# Tuning a Helical Minibinder Against a Phage XkdN-like Protein

The target is a phage XkdN-like protein, possibly one domain of it.

Target sequence: MRELECFFQENCYLPSNEKIMVSDRFGDGELLWEIRAVREAELRKMERETEENLCAAAVVFPDLQDRKLWESYGAKSGADVLQKMLTPAEYLRLQKAVIALNGFQKRKAERRETAKN

Starting minibinder, 69 residues: SMTPAQKLRALYEEESAATGTVDDFADDVIDIALDLEEDGALIAAKIMRKMAVKRLERVFGPEFAERLQ

Predicted complex (target, then binder):
Amino acid sequence: MRELECFFQENCYLPSNEKIMVSDRFGDGELLWEIRAVREAELRKMERETEENLCAAAVVFPDLQDRKLWESYGAKSGADVLQKMLTPAEYLRLQKAVIALNGFQKRKAERRETAKN
Amino acid sequence: SMTPAQKLRALYEEESAATGTVDDFADDVIDIALDLEEDGALIAAKIMRKMAVKRLERVFGPEFAERLQ
């Protein structure tokens, strides 16, 4: 059925949120992070078009906009919290999951073959 | 005539060959940036390039980003 109402925001959903294990040090391994896809408009509204801002926008849980959380790390933004909270390996794990959920994927092995030459 | 992601790929390959160091994450992200440039998704491509550059500054050192200019 071709109905315009199918495109209304309340009737359309982004890809399902994904729960991921970023580190077992959160909640003794029982707390998963939750991430979401971002809309093109969110990318265009970013103060700076940076990877840390993309990652911060994608995190649903923990709530990176919580001001008590910021105070806990001496942070001034959600992106700042991530960098102060996570080890390099944990941050990499988050980055990979955010890239995948938002559909950023390389085409098949074509580039690897070119790079070998 | 090289695009920004093509320049990043070339520099990564040069540094990787010189140091014997490979970083699979940056390698994949550079490929994503190349594909996004080809598709005209320039904002997303820029974000991916910055992601790779920040990673490679850790791997090759802070001067890596300066050489990309």

Every structure and every outcome below was computed from modelled interfaces; nothing was measured in a laboratory.

## Step 1: I32Q

The first parent sequence was the starting minibinder. The change I32Q, in the binder's helix 2, was predicted to weaken binding. I32 had rested against the target's F104, Q105 and K106. The model gave no dependable placement for Q32, so its new contacts are unknown. A likely reason is that glutamine put a polar group where a greasy side chain had been covering F104.

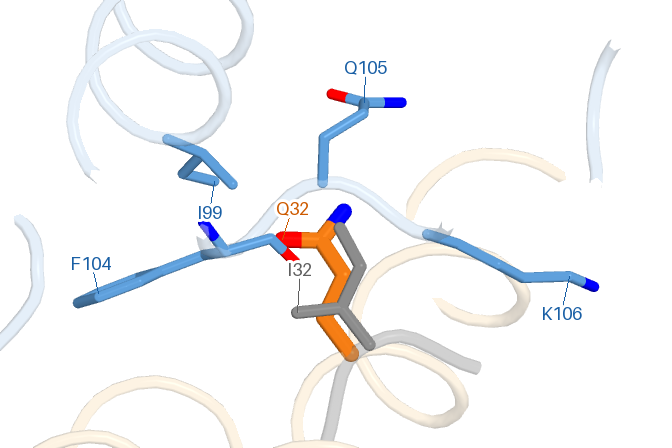
I32Q in close-up, with the old side chain gray, the new one orange and the target's I99, F104, Q105 and K106 blue. These views use one predicted model apiece and draw its polar contacts as dashes; the text follows the consensus of the predictions, so the two can differ.

## Step 2: I32T

With the parent sequence unchanged, the same binder residue became threonine. Computed binding went down again. Isoleucine's contacts with the target's F104, Q105 and K106 were the ones at stake, and T32 could not be placed reliably. Threonine is both smaller and more polar than isoleucine, which probably left less nonpolar surface to offer F104.

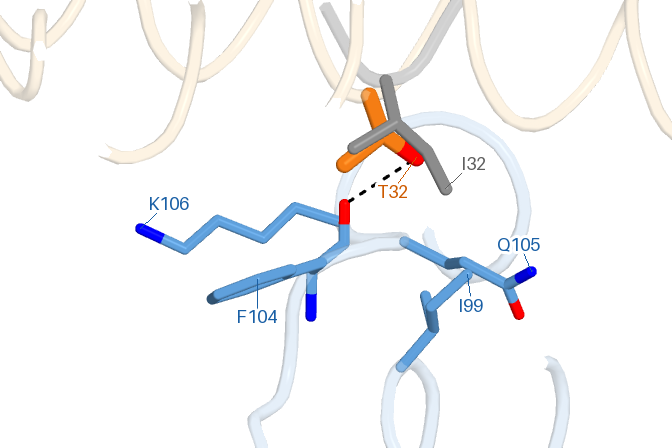
I32T in close-up, with the target's I99, F104, Q105 and K106.

## Step 3: L34K and K46L

Two changes were made together on the same parent sequence: L34K in helix 2 and K46L in helix 3. The pair was expected to reduce affinity. L34 had no lasting contact with the target, whereas K46 had formed a salt bridge with the target's E49. Leucine carries no charge, so K46L would be expected to give up that bridge. Still, the model placed neither new side chain with confidence, and the two effects cannot be separated.

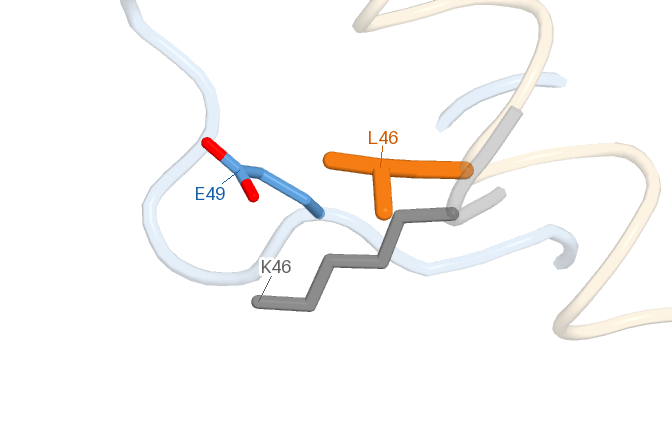
K46L in close-up, laid onto the earlier design's pose, with the target's E49.

## Step 4: I32E

The parent sequence was still the starting design when I32 was changed to glutamate. This too was predicted to weaken binding. K106 lies beside this position, so an acid might have seemed welcome, but E32 had no trustworthy placement and no salt bridge can be claimed for it. A plausible cost is that a charged group replaced the nonpolar contact with F104.

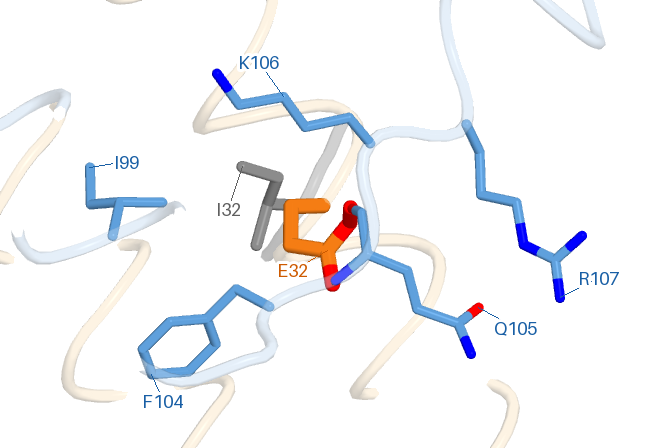
I32E in close-up, with the target's I99, F104, Q105, K106 and R107.

## Step 5: F25Y and M48S

F25Y in helix 2 and M48S in helix 3 were tried together. Computed binding went down relative to the parent sequence. F25 had lain against the target's L92, Q95, K96 and I99, and M48 against F104. Neither replacement settled into a reliable position. Serine is much smaller and more polar than methionine, and tyrosine adds a hydroxyl to phenylalanine; either could have hurt, and this step does not say which.

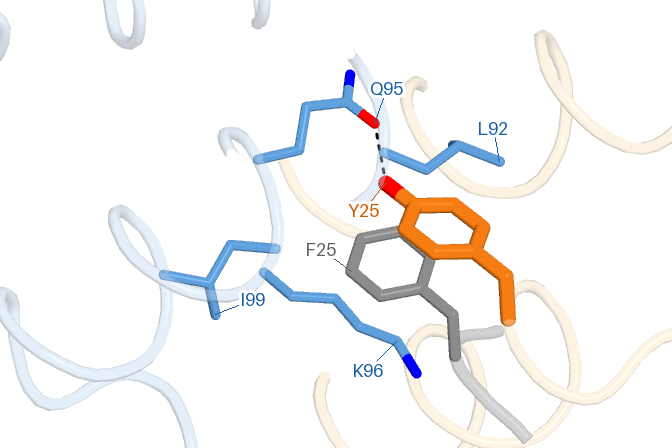
F25Y in close-up, with the target's L92, Q95, K96 and I99.

## Step 6: M51H

The change M51H, in helix 3, was expected to reduce affinity below that of the parent sequence. M51 had made contact with the target's E51, Q95 and I99. The pose of H51 was too uncertain to interpret. Histidine is more polar than methionine, which may suit the nonpolar I99 poorly.

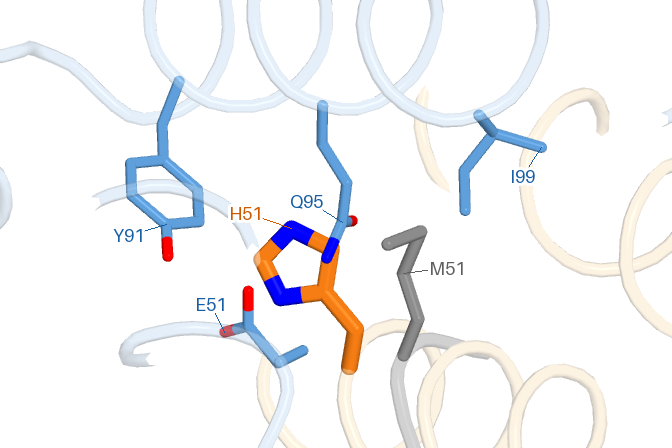
M51H in close-up, with the target's E51, Y91, Q95 and I99.

## Step 7: E38Y

E38Y, in helix 2, left computed binding about where it was, and the parent sequence was kept. E38 had formed salt bridges with the target's R107 and R111; Y38 held no lasting contact. The loss may have been tolerable because the binder's D35 and D39 also paired with R107 in the parent sequence.

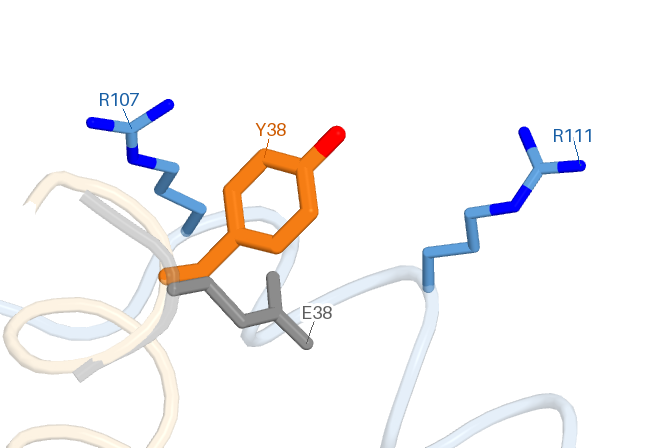
E38Y in close-up, with the target's R107 and R111.

## Step 8: M48Y

M48 was next changed to tyrosine, on its own. The change was predicted to weaken binding. In the parent sequence, M48 touched the target's F104; Y48 had no dependable pose. Tyrosine is aromatic and could in principle suit F104, but it is also bulkier than methionine and carries a polar hydroxyl. The contacts alone do not settle which feature mattered.

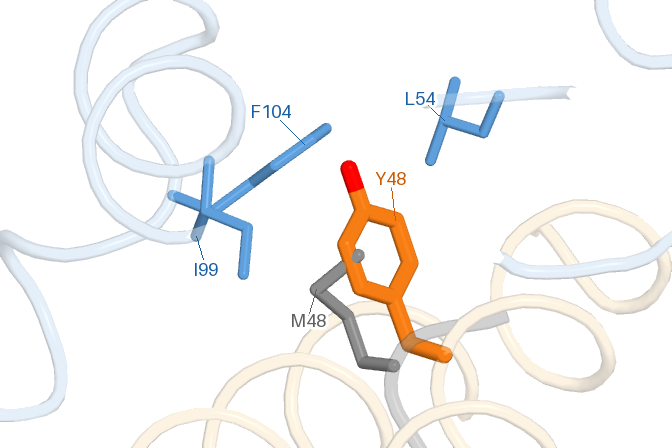
M48Y in close-up, with the target's L54, I99 and F104.

## Step 9: I32V

I32V was the mildest change made at this position, since valine is nonpolar and only slightly smaller than isoleucine. Even so, computed binding went down against the parent sequence. V32 was not placed reliably against F104, Q105 and K106. Taken with Q, T and E, the result suggests that this spot needs isoleucine's size as well as its nonpolar character.

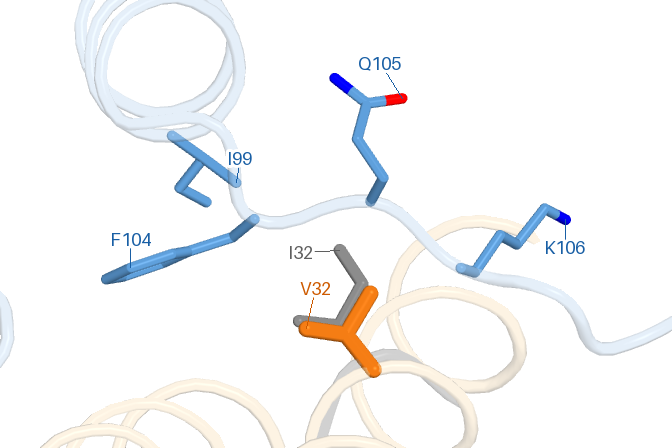
I32V in close-up, with the target's I99, F104, Q105 and K106.

## Step 10: R55H

R55H, near the end of the sequence shown as helix 3, was predicted to strengthen binding by a large margin, and it became the new parent sequence. R55 had made no lasting contact with the target, and H55 only grazed L92. Elsewhere, the binder's I43 and K46 moved their contacts from the target's E49 to E47, and D28 kept its salt bridge to K106 but lost its closer packing there. These shifts do not explain so large a gain.

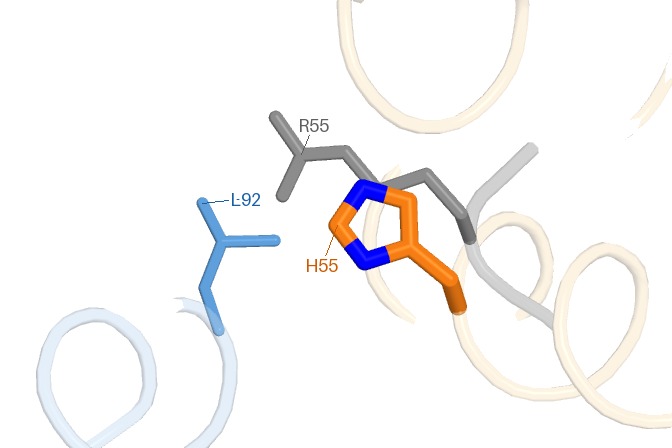
R55H in close-up, with the target's L92.

## Step 11: M48F

On the parent sequence that now carried H55, M48 became phenylalanine. Computed binding was essentially unchanged, so M48 stayed. M48 had touched the target's F104; F48 reached both I99 and F104, while neighbouring A44 lost its contact with F104. The added and lost contacts may have offset each other. Phenylalanine lacks tyrosine's hydroxyl, which hints that polarity was part of the trouble with M48Y.

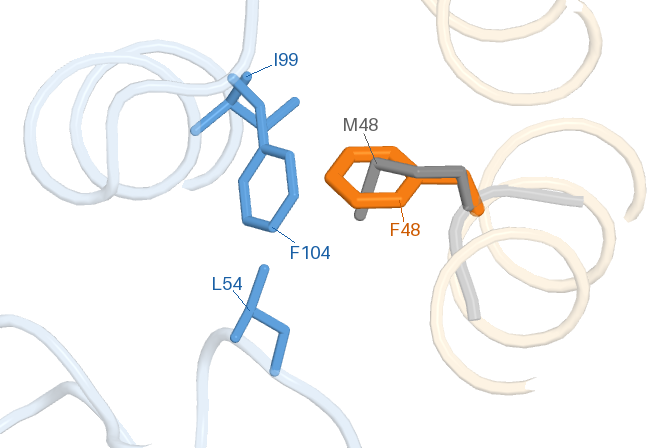
M48F in close-up, with the target's L54, I99 and F104.

## Step 12: K50N

K50N, in helix 3, was predicted to strengthen binding and was carried forward into the parent sequence. K50 had made only slight contact with the target's M46 and E47. N50 sat against T50, and its side chain formed a hydrogen bond to the backbone of E51. The whole pose shifted, returning I43 and K46 from E47 to E49. Asparagine's short polar side chain probably suits this loop, though the shift may have contributed too.

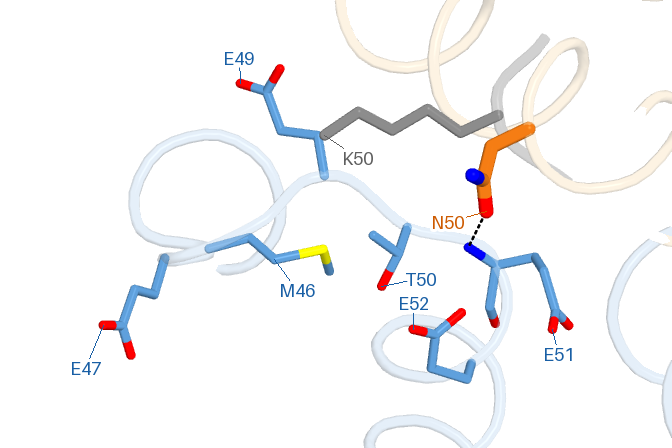
K50N in close-up, with the target's M46, E47, E49, T50, E51 and E52.

## Step 13: D28E

D28E, in helix 2, made no real difference to computed binding, and the parent sequence kept D28. The aspartate had formed a salt bridge with the target's K106, while the longer glutamate held no lasting contact. At the same time, the binder's H55 gained a hydrogen bond and closer packing with Q95, which may have made up for the loss.

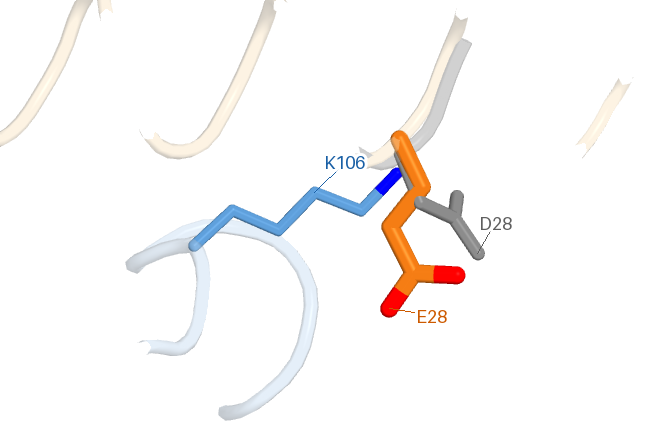
D28E in close-up, with the target's K106.

## Step 14: D39A

D39A, also in helix 2, again left predicted affinity about the same, so the parent sequence stood. D39 had paired with the target's R107, and alanine cannot form a salt bridge. D31 also lost its bridge with R112, and I32 its contact with K106, while H55 gained a hydrogen bond to Q95. One salt bridge on this acidic face seems to be expendable.

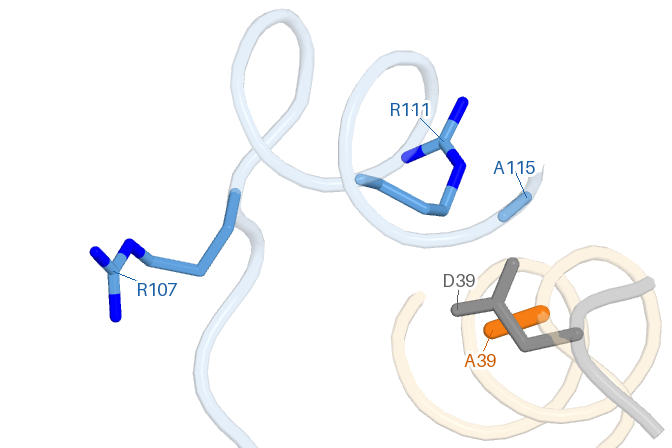
D39A in close-up, with the target's R107, R111 and A115.

## Step 15: I43N

I43N, in helix 3, was predicted to weaken binding severely. I43 had nestled against the target's L43, R44 and E49; N43 made only faint contact with E40 and R44. K46 lost its packing on E49, and N50 lost both its contact with T50 and its hydrogen bond to E51. Asparagine is smaller and more polar, so it probably could not replace isoleucine's nonpolar contact with L43.

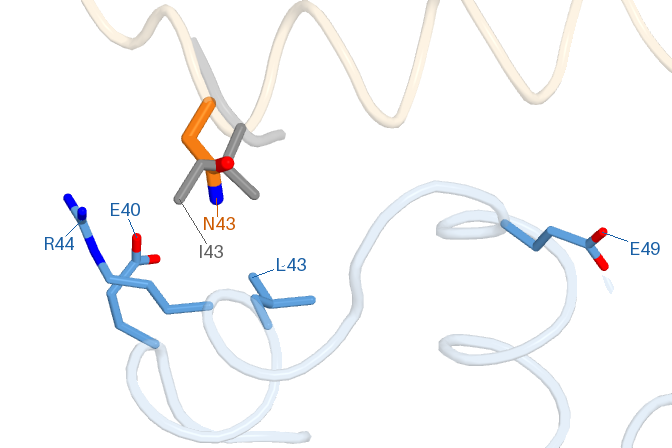
I43N in close-up, with the target's E40, L43, R44 and E49.

## Step 16: K46D and M51R

K46D and M51R, both in helix 3, were made together. Computed binding fell far below that of the parent sequence. K46 had packed on and paired with the target's E49, and M51 had covered E51, Q95 and I99. Neither new residue had a reliable pose. K46D puts a negative charge where a positive one had faced E49, which would be expected to repel, but the share owed to M51R is unknown.

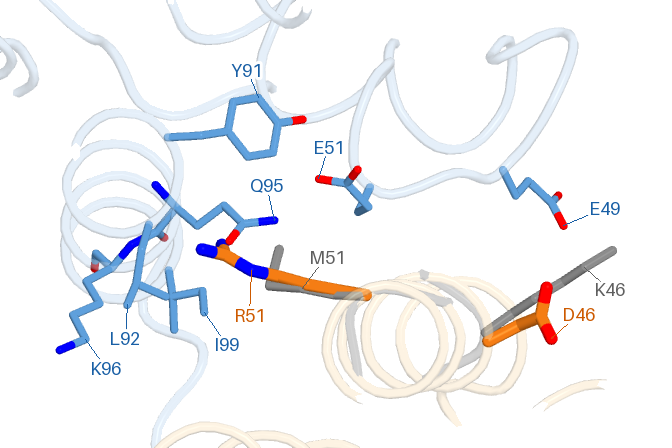
M51R and K46D in close-up, laid onto the earlier design's pose, with the target's E49, E51, Y91, L92, Q95, K96 and I99.

## Step 17: I43R

I43R was expected to reduce affinity, though not as drastically as I43N had. R43 still touched all three of isoleucine's partners, L43, R44 and E49, and even gained a salt bridge with E49. It also brought its positive charge close to the target's R44, and K46 lost its packing on E49. Repulsion from R44 may have outweighed the new bridge. The parent sequence stayed as it was.

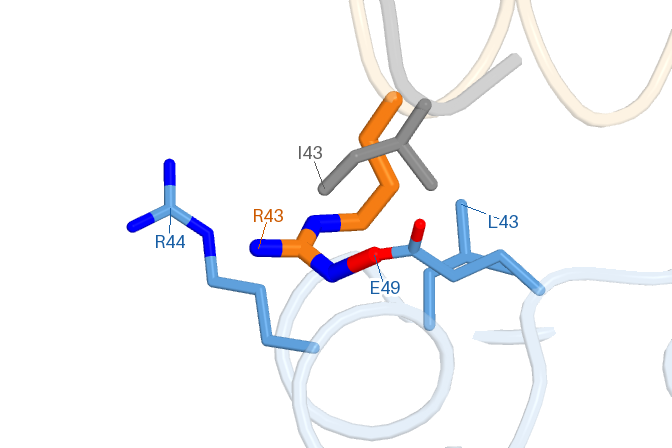
I43R in close-up, with the target's L43, R44 and E49.

## Step 18: V22T and L34W

V22T, in a loop, and L34W, in helix 2, were introduced together. The pair was predicted to strengthen binding and joined the parent sequence. Neither position had a lasting contact with the target before or after. The one recorded gain was a hydrogen bond between the binder's H55 and the target's Q95. The contacts do not show how these distant changes helped, or which of them did.

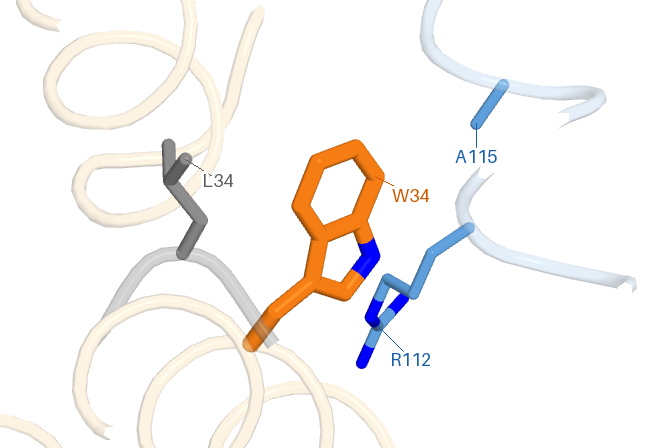
L34W in close-up, with the target's R112 and A115.

## The Final Design

The best design overall carries R55H, K50N, V22T and L34W, and its computed binding is far stronger than the starting minibinder's.

Final minibinder: SMTPAQKLRALYEEESAATGTTDDFADDVIDIAWDLEEDGALIAAKIMRNMAVKHLERVFGPEFAERLQ

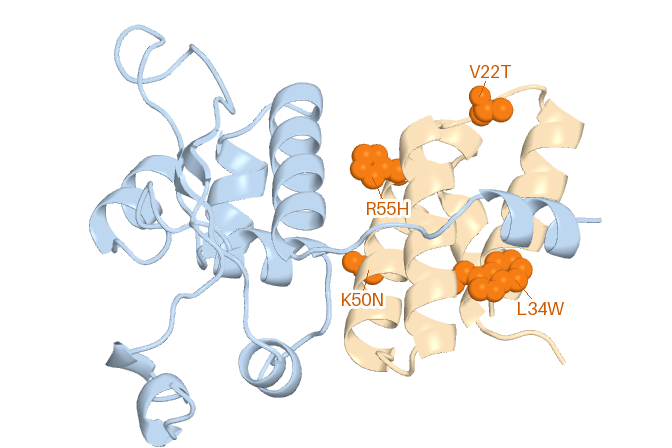
The whole final complex, with the target pale blue, the binder pale orange and the side chains that differ from the start shown as orange spheres.

## What This Target Wants from a Binder

The predictions favor a nonpolar core flanked by charges that oppose the target's own. I32 is the clearest case: facing F104, Q105 and K106, it lost ground when replaced by a polar, charged or merely smaller residue. I43 needs a nonpolar side chain against L43 and R44; asparagine did great damage there, and arginine did less. Position 48 accepts methionine or phenylalanine near F104 and I99, but not tyrosine. M51 is better kept than changed to histidine. F25 also lies in this core, but it was tested only alongside M48S, so its own importance remains unproven.

Around the core, charge matters by region. The target's E49, E51 and E52 favor positive partners such as K46 and K54, although K46 was changed only in pairs and K54 never. The target's K106, R107 and R112 face the binder's acids D28, D31, D35, E38 and D39. That cluster has some slack, as single changes at 28, 38 and 39 cost little; losing several at once was not tested.

At position 50, a short side chain that can hydrogen-bond to the target's loop backbone is favored over lysine. Histidine is strongly favored over arginine at 55, for reasons the contacts leave open. The gain from V22T and L34W belongs to the pair. What to avoid, then, is polarity or lost bulk at I32, polar or positively charged replacements at I43, and, more tentatively, an acid facing E49.